Target, a DUF5615 domain-containing protein from Nitrosopumilales: MSDIEFLIDENILGLDRFLDGYEIKYRKIGDPDCPKRGSKDPEVAKFAQKNKLVVLTNDDKLTKQCDLLDVEYLFMDLRDFAKKVNEYSKSH
Starting nanobody, numbered sequentially from its first residue: QVQLVESGGGSVQAGGSLRLSCAASGSTLSDYTVGWFRQAPGKEREGVAALNSARGLIYYANSVKGRFTVSLDNAKNTVYLQMNSLKPEDTALYYCAAVDPNVISRYNPRLYTYWGQGTQVTVSA

Co-folded model of the target and the binder:
């Protein structure tokens, strides 16, 4: 597979089941050796930095911490989904 | 999808300058995270600079900070890498790359989706 390893943020933990279908290497908040659920964003970003993990998140505040610490991430922008909902509501 | 074409490479003496261009077609580069990467023979591809217009983020590798400048011309749909005070260590094949604007990557080429073919930069002592 890939040398890239991801860290699933608490807000999107359900993503793990779908990533398993692609054999993607990841950890998630709440796993052993990872920050617990409820951990503050700076702690999560620092953990990702130390372990060279690419963060998966929909939390803008976490991405700001990632930016400060030079942590890479993929952002799930809920505004994109909201735009889709808006388009659907106006068409139907 | 996005097609990327680099140009502007060449040979130059140490201390000289070059401006690389990355022209895009198929999509608007201001809607992407755009990166410049380079690869010297026998070395891994490394990140040089990155730009994300949506987040107002610009990044440079420490080795080029203060010497290189990345910029975007929306009208021409072209990203530039202005390279000043060039050193022999800057000799490499330079690539531009692009990825979804929600991906923020400075130095991980594996996160980038679209790649140009590269343009050679050679800096002699």
């Amino acid at each position: 597979m890939s040398d890239i390893e991801f860290l699933i943020d608490e807000n999107i933990l359900g993503l793990d089941r779908f990533l398993d279908g692609y054999e993607i290497k990841y950890r998630k908040i709440g796993d052993p050796d990872c920050p617990k659920r409820g951990s503050k964003d700076p702690e999560v970003a620092k953990f990702a930095q130390k372990n060279k993990l690419v963060v998966l998140t929909n939390d803008d505040k976490l991405t700001k911490q990632c930016d400060l610490l030079d942590v890479e991430y993929l952002f799930m922008d809920l505004r994109d989904f909201a735009k889709k909902v808006n388009e659907y509501s106006k068409s139907h | 999808q996005v097609q990327l074409v680099e140009s502007g490479g060449g040979s130059v003496q140490a201390g000289g300058s070059l401006r690389l261009s990355c022209a895009a077609s198929g999509s608007t580069l201001s809607d992407y995270t755009v990166g410049w990467f380079r690869q010297a023979p026998g070395k891994e591809r490394e990140g040089v600079a990155a730009l994300n217009s949506a987040r107002g983020l610009i990044y440079y590798a420490n080795s080029v900070k203060g010497r290189f400048t990345v910029s975007l011309d929306n009208a021409k749909n072209t990203v530039y890498l202005q390279m000043n005070s060039l050193k022999p260590e800057d000799t490499a094949l330079y690539y531009c790359a692009a990825v979804d604007p929600n991906v923020i990557s400075r130095y991980n080429p594996r996160l980038y989706t679209y790649w140009g073919q590269g343009t050679q930069v050679t800096v002699s002592a």
The structures and effects described here are likely but untested predictions from a structural model; none has been measured.

With glutamine in place of Asn102 and tyrosine in place of Arg110, the binder may well bind the target far less avidly. Both residues sit in CDR3. In the starting design, which is the first template, Asn102 pairs backbone to backbone with the target's Phe75 and lies against it, while Arg110 forms a salt bridge with the target's Asp3 and covers Ile4. The variant has no trustworthy modelled pose, so its own contacts cannot be read. Tyrosine lacks the charge that arginine offers Asp3, which probably contributes, but the two mutations are not separated. The template stays as it is.

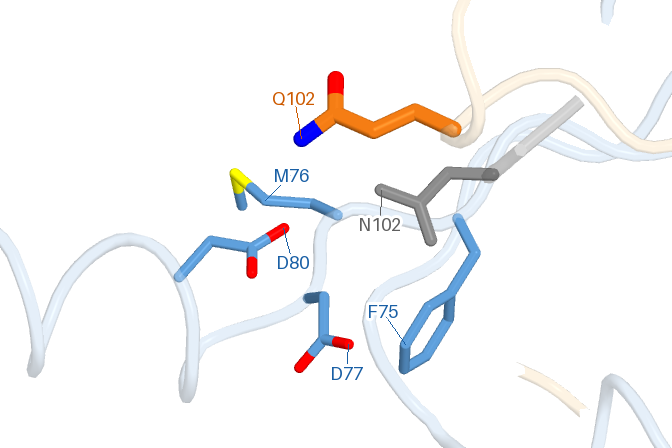
Glutamine in place of Asn102, with the old side chain in gray, the new one in orange and target residues Phe75, Met76, Asp77 and Asp80 in blue. Dashes in these pictures mark polar contacts in a single prediction; some don't hold up in repeat predictions, and the text doesn't count them.

Taken as a pair, glutamine in place of Leu57 and phenylalanine in place of Ile104 may well bind the target far less tightly than the template. Leu57, in CDR2, lies against the target's Asp67. Ile104, in CDR3, pairs through its backbone with Tyr73 and also covers that residue. Neither new side chain can be placed with confidence. Phenylalanine is bulkier than isoleucine and may not fit against Tyr73, though glutamine could equally be at fault. The template is unchanged.

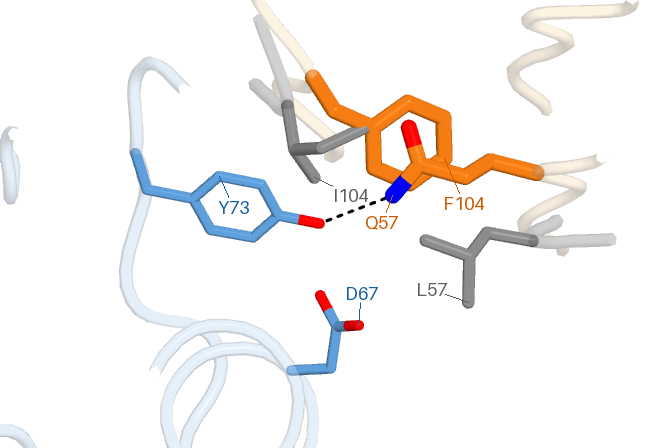
Phenylalanine in place of Ile104 and glutamine in place of Leu57, near target residues Asp67 and Tyr73.

By the model's reckoning, the variant with aspartate in place of Ser105 and glycine in place of Arg110 is a far weaker binder than the template. Ser105 hydrogen-bonds the target's Glu72 and rests on it; Arg110 again supplies the salt bridge to Asp3 and the cover over Ile4. No reliable pose emerges for the pair. The likeliest reason is charge: aspartate sets a negative group beside the negative Glu72, while glycine removes a positive one near Asp3. The template carries on untouched.

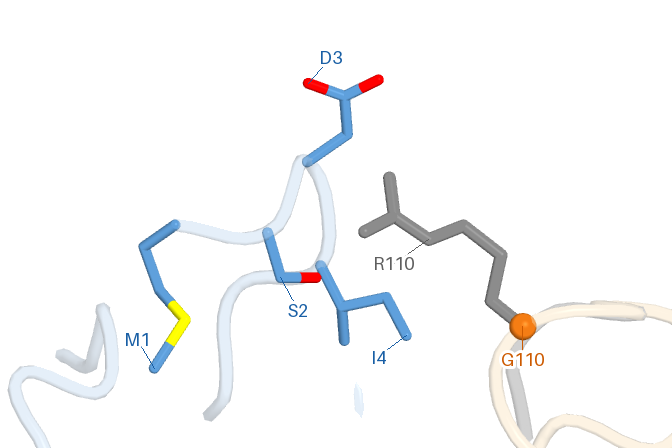
Glycine in place of Arg110, laid onto the earlier design's pose, near target residues Met1, Ser2, Asp3 and Ile4.

Phenylalanine in place of Arg55, together with tryptophan in place of Arg106, is likely a large setback. In the template, Arg55 in CDR2 forms a salt bridge with the target's Asp60 and a hydrogen bond to Thr63. Arg106 in CDR3 forms a salt bridge with Asp70, and its backbone hydrogen-bonds Glu72. The model cannot settle the variant on the target. Both mutations swap a positive charge for an uncharged aromatic ring where the target is acidic, a plausible cause. Neither is kept.

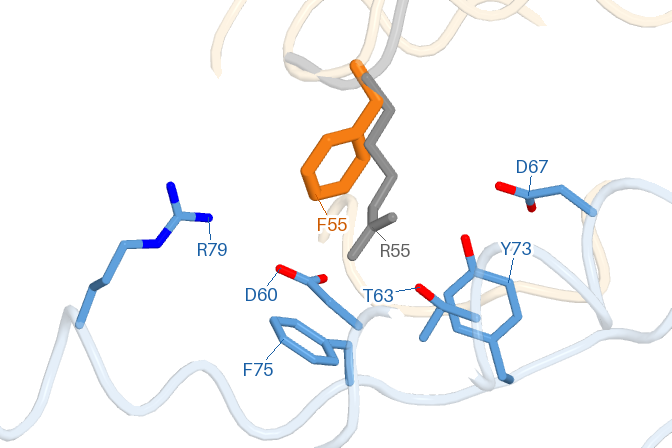
Phenylalanine in place of Arg55, laid onto the earlier design's pose, near target residues Asp60, Thr63, Asp67, Tyr73, Phe75 and Arg79.

With arginine in place of Tyr59 and aspartate in place of Asn108, the binder may well bind the target far less avidly. Tyr59, in CDR2, only grazes the target's Asp67, whereas Asn108, in CDR3, hydrogen-bonds Glu72 through both its backbone and its side chain. The new contacts remain unknown for want of a dependable pose. Aspartate probably repels Glu72, and the positive charge of arginine near Asp67 does not rescue the pair. The template stands.

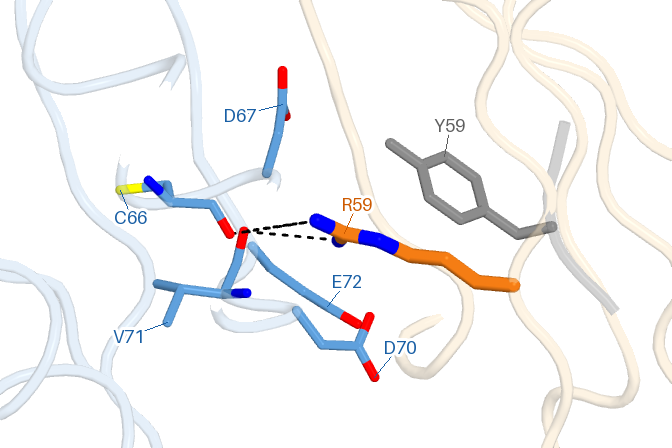
Arginine in place of Tyr59, near target residues Cys66, Asp67, Asp70, Val71 and Glu72.

Taken together, phenylalanine in place of Leu57 and serine in place of Asn108 may well bind the target far less tightly than the template. Leu57 contributes its contact with the target's Asp67, and Asn108 its two hydrogen bonds to Glu72. The modelled pose is too uncertain to show what replaces them. The old contacts do not explain so large a loss: phenylalanine is still hydrophobic, and serine can still form hydrogen bonds. The template does not change.

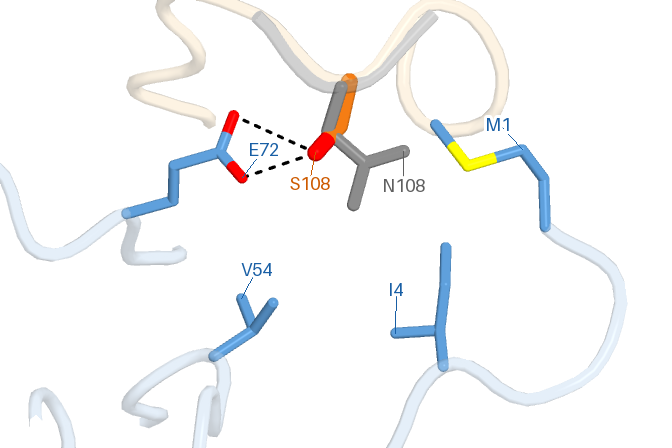
Serine in place of Asn108, near target residues Met1, Ile4, Val54 and Glu72.

By the model's reckoning, the variant with proline in place of Leu57 and phenylalanine in place of Leu111 is a far weaker binder than the template. Leu57 still rests on the target's Asp67. Leu111, late in CDR3, nestles among Ile4, Val54 and Glu72. Again there is no pose to rely on. Phenylalanine is larger than leucine and may crowd that small hydrophobic patch, but proline at 57 is an equally open suspect. Both mutations are dropped.

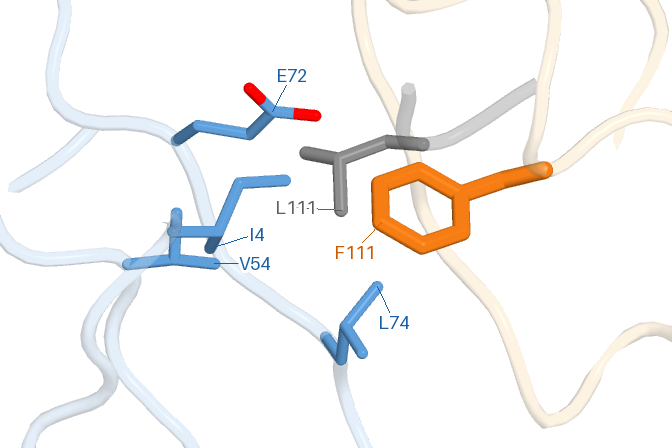
Phenylalanine in place of Leu111, near target residues Ile4, Val54, Glu72 and Leu74.

Valine in place of Ile104, together with histidine in place of Asn108, is likely an improvement. Val104 keeps both the backbone pairing with the target's Tyr73 and the contact with its surface. His108 keeps a hydrogen bond to Glu72 and now also covers Ile4, at the cost of the backbone hydrogen bond that Asn108 made. Nearby, Leu111 leaves Glu72 and gains Leu74. The added contact with hydrophobic Ile4 may help, though the credit cannot be divided. The template now carries Val104 and His108.

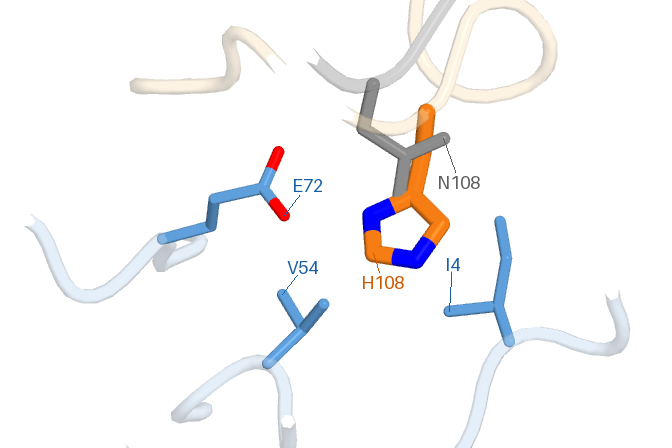
Histidine in place of Asn108, near target residues Ile4, Val54 and Glu72.

With aspartate in place of Asn102 and asparagine in place of His108, the binder may well bind the target far less avidly. Asn102 holds its backbone pairing with the target's Phe75, and His108 touches Ile4 and Glu72. The variant gives no pose worth reading. Asparagine at 108 merely restores the starting residue, so the new negative charge at 102, facing an acidic target surface, is the likelier problem, though this is not proven. The template keeps Asn102 and His108.

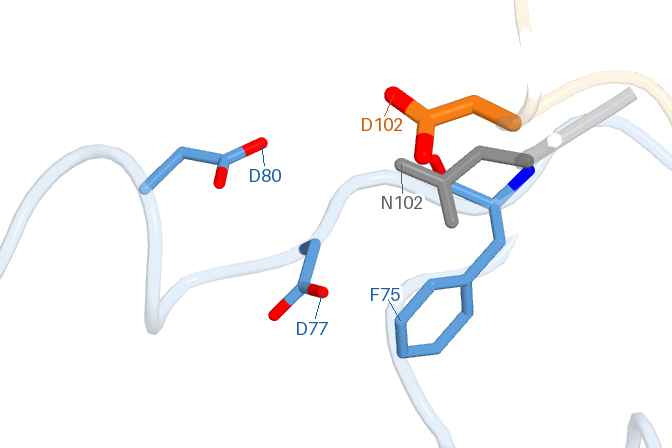
Aspartate in place of Asn102, near target residues Phe75, Asp77 and Asp80.

Taken as a pair, phenylalanine in place of Asn102 and lysine in place of Arg110 may well bind the target far less tightly than the template. Here Arg110 hydrogen-bonds the backbone of the target's Ser2, forms a salt bridge with Asp3 and covers Ile4; Asn102 sits at Phe75 as before. The model offers no firm placement. Lysine keeps the positive charge, so lost charge cannot be the reason; the bulk of phenylalanine at 102 may be. The template is retained.

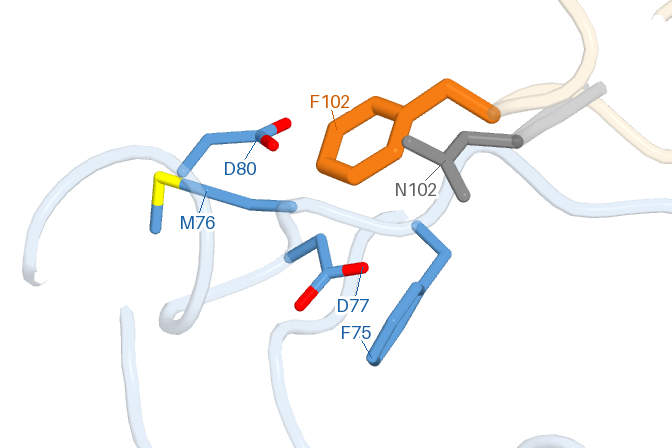
Phenylalanine in place of Asn102, laid onto the earlier design's pose, near target residues Phe75, Met76, Asp77 and Asp80.

By the model's reckoning, the variant with methionine in place of Arg55 and alanine in place of Leu111 is a far weaker binder than the template. Arg55 now hydrogen-bonds the target's Tyr73, and Leu111 reaches Ile4, Phe6, Val54 and Leu74. What the replacements touch is unclear, as the pose is not credible. Alanine is probably too small to cover those hydrophobic residues, while methionine also gives up the charge of arginine. Neither mutation enters the template.

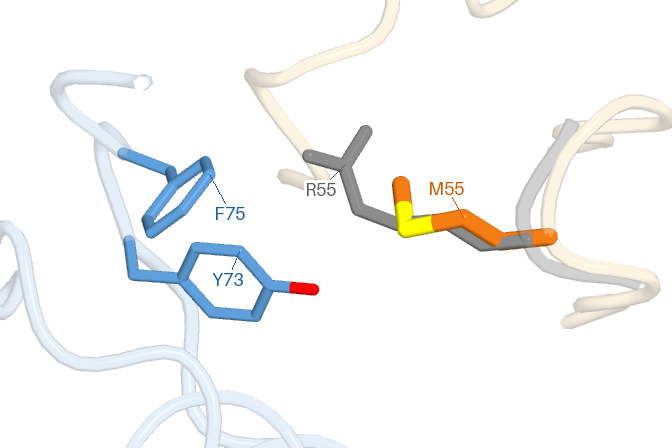
Methionine in place of Arg55, laid onto the earlier design's pose, near target residues Tyr73 and Phe75.

Arginine in place of Leu57, together with tryptophan in place of Asn102, is likely a large setback. Leu57 lies on the target's Asp67, where a positive charge might be expected to do well, and Asn102 pairs with Phe75. No convincing pose appears, so whether arginine ever meets Asp67 is unknown. Tryptophan is much larger than asparagine and may not be accommodated beside Phe75. The template remains the same.

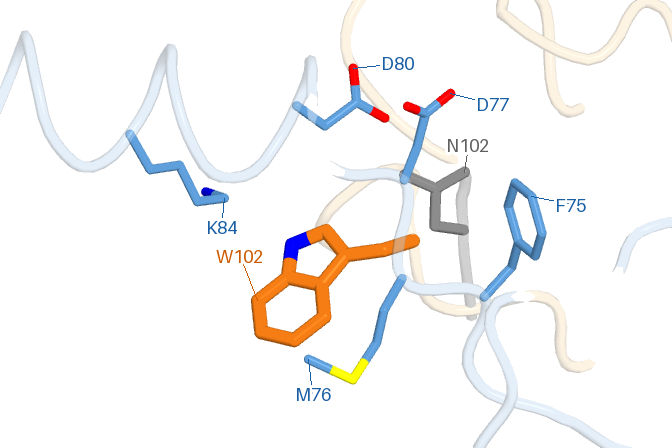
Tryptophan in place of Asn102, near target residues Phe75, Met76, Asp77, Asp80 and Lys84.

With serine in place of Leu57 and threonine in place of His108, the binder may well bind the target more avidly. Ser57 exchanges the contact of leucine with the target's Asp67 for a hydrogen bond. Thr108 still touches Ile4 and hydrogen-bonds Glu72, and adds a backbone hydrogen bond to Glu72. Around them, the salt bridge of Arg106 moves from Asp70 to Asp67, Leu111 trades Leu74 for Glu72, and Ser105 loses its hydrogen bond to Glu72. A polar serine probably suits charged Asp67 better than leucine does, but the two mutations arrive together. Both join Val104 in the template.

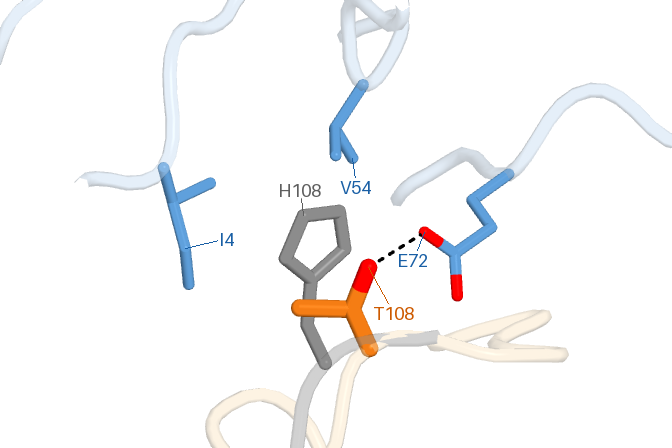
Threonine in place of His108, near target residues Ile4, Val54 and Glu72.

Taken together, glutamine in place of Arg55 and tyrosine in place of Arg106 may well bind the target far less tightly than the template. Arg55 hydrogen-bonds the target's Thr63 and lies over Tyr73 and Phe75. Arg106 does more: a salt bridge to Asp67, a hydrogen bond to the backbone of Val71, a backbone hydrogen bond to Glu72, and contact with Asp70 and Glu72. The variant cannot be posed reliably. Losing two positive charges on an acidic surface is the probable cause. Both arginines stay.

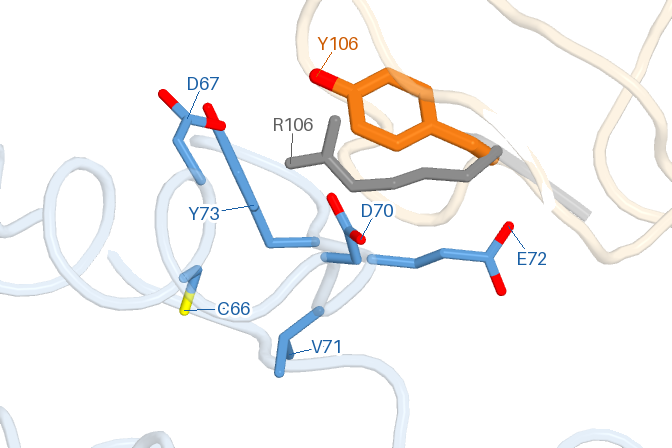
Tyrosine in place of Arg106, laid onto the earlier design's pose, near target residues Cys66, Asp67, Asp70, Val71, Glu72 and Tyr73.

By the model's reckoning, the variant with tyrosine in place of Ser57 and aspartate in place of Ser105 is a far weaker binder than the template. Ser57 gives its hydrogen bond to the target's Asp67; Ser105 makes only slight contact with Glu72. Nothing certain can be said of the new contacts. Aspartate at 105 once more brings a negative charge close to Glu72, a likely penalty, though tyrosine may share the blame. The template holds.

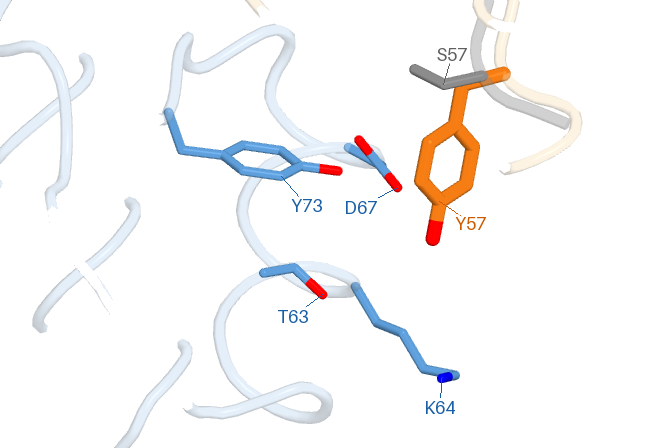
Tyrosine in place of Ser57, laid onto the earlier design's pose, near target residues Thr63, Lys64, Asp67 and Tyr73.

Proline in place of Arg106, together with tryptophan in place of Tyr107, is likely a large setback. Arg106 provides the salt bridge to the target's Asp67 and the hydrogen bonds to Val71 and Glu72, and Tyr107 adds a backbone hydrogen bond to Glu72 and rests on it. The model loses confidence in where the variant sits. Proline cannot supply the positive charge Asp67 meets in the template, which probably matters. Neither mutation is carried forward.

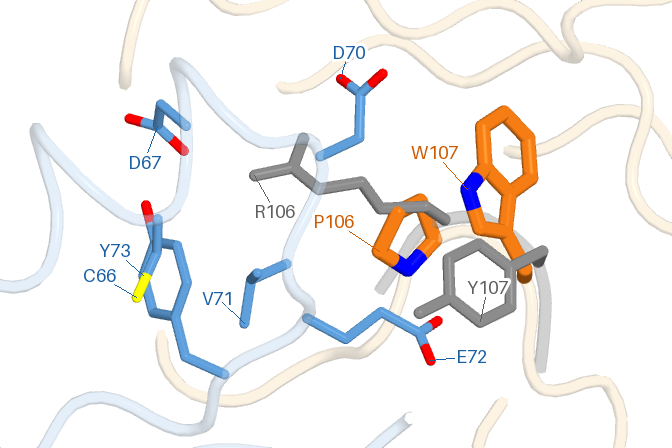
Proline in place of Arg106 and tryptophan in place of Tyr107, laid onto the earlier design's pose, near target residues Cys66, Asp67, Asp70, Val71, Glu72 and Tyr73.

With arginine in place of Ser57 and leucine in place of Arg110, the binder may well bind the target far less avidly. This variant does have readable contacts. Arg57 forms a salt bridge with the target's Asp67, and Leu110 still covers Ile4, as Arg110 does. Tyr59 and Ser105 gain hydrogen bonds to Asp67 and Glu72, and Arg106 gains a salt bridge to Asp70 but loses its hydrogen bond to the Val71 backbone and its contact with Glu72. These changes do not account for so large a drop. The template is left alone.

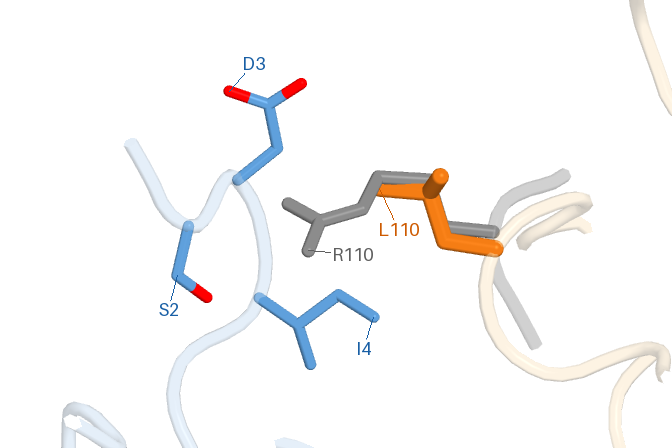
Leucine in place of Arg110, near target residues Ser2, Asp3 and Ile4.

The best design is therefore the template with Ser57, Val104 and Thr108, predicted to bind far better than the starting nanobody, through an interface modelled with moderate confidence.
Best design: QVQLVESGGGSVQAGGSLRLSCAASGSTLSDYTVGWFRQAPGKEREGVAALNSARGSIYYANSVKGRFTVSLDNAKNTVYLQMNSLKPEDTALYYCAAVDPNVVSRYTPRLYTYWGQGTQVTVSA

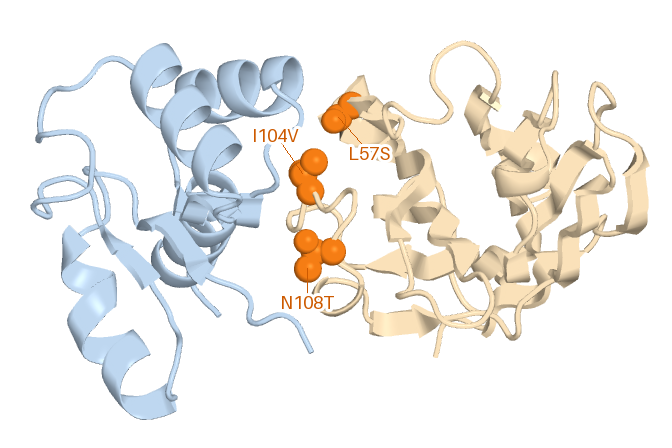
The whole complex of the best design, target in pale blue and binder in pale orange, with Ser57, Val104 and Thr108 as orange spheres.

The predictions favor a binder that answers this target's acidic surface with positive charge and lines its CDR3 along the strand from Tyr73 to Phe75. Arginine looks best kept at 55 and 106, since every uncharged replacement tried there comes with a large predicted loss. Arginine also looks best at 110, where even lysine fares badly in company. At 57, serine is the one favored change, while larger side chains and proline all sit in failing pairs. At 102, asparagine deserves to stay: glutamine, aspartate, phenylalanine and tryptophan all accompany losses. Position 104 wants a compact aliphatic side chain, with valine favored and phenylalanine not. Position 108 wants one that can hydrogen-bond Glu72 and touch Ile4, as threonine does; aspartate is best avoided there, and at 105 too. Leucine suits 111, with phenylalanine perhaps too large and alanine too small. Because every mutation was tried in a pair, these lessons are firmer as patterns than as verdicts on any single residue.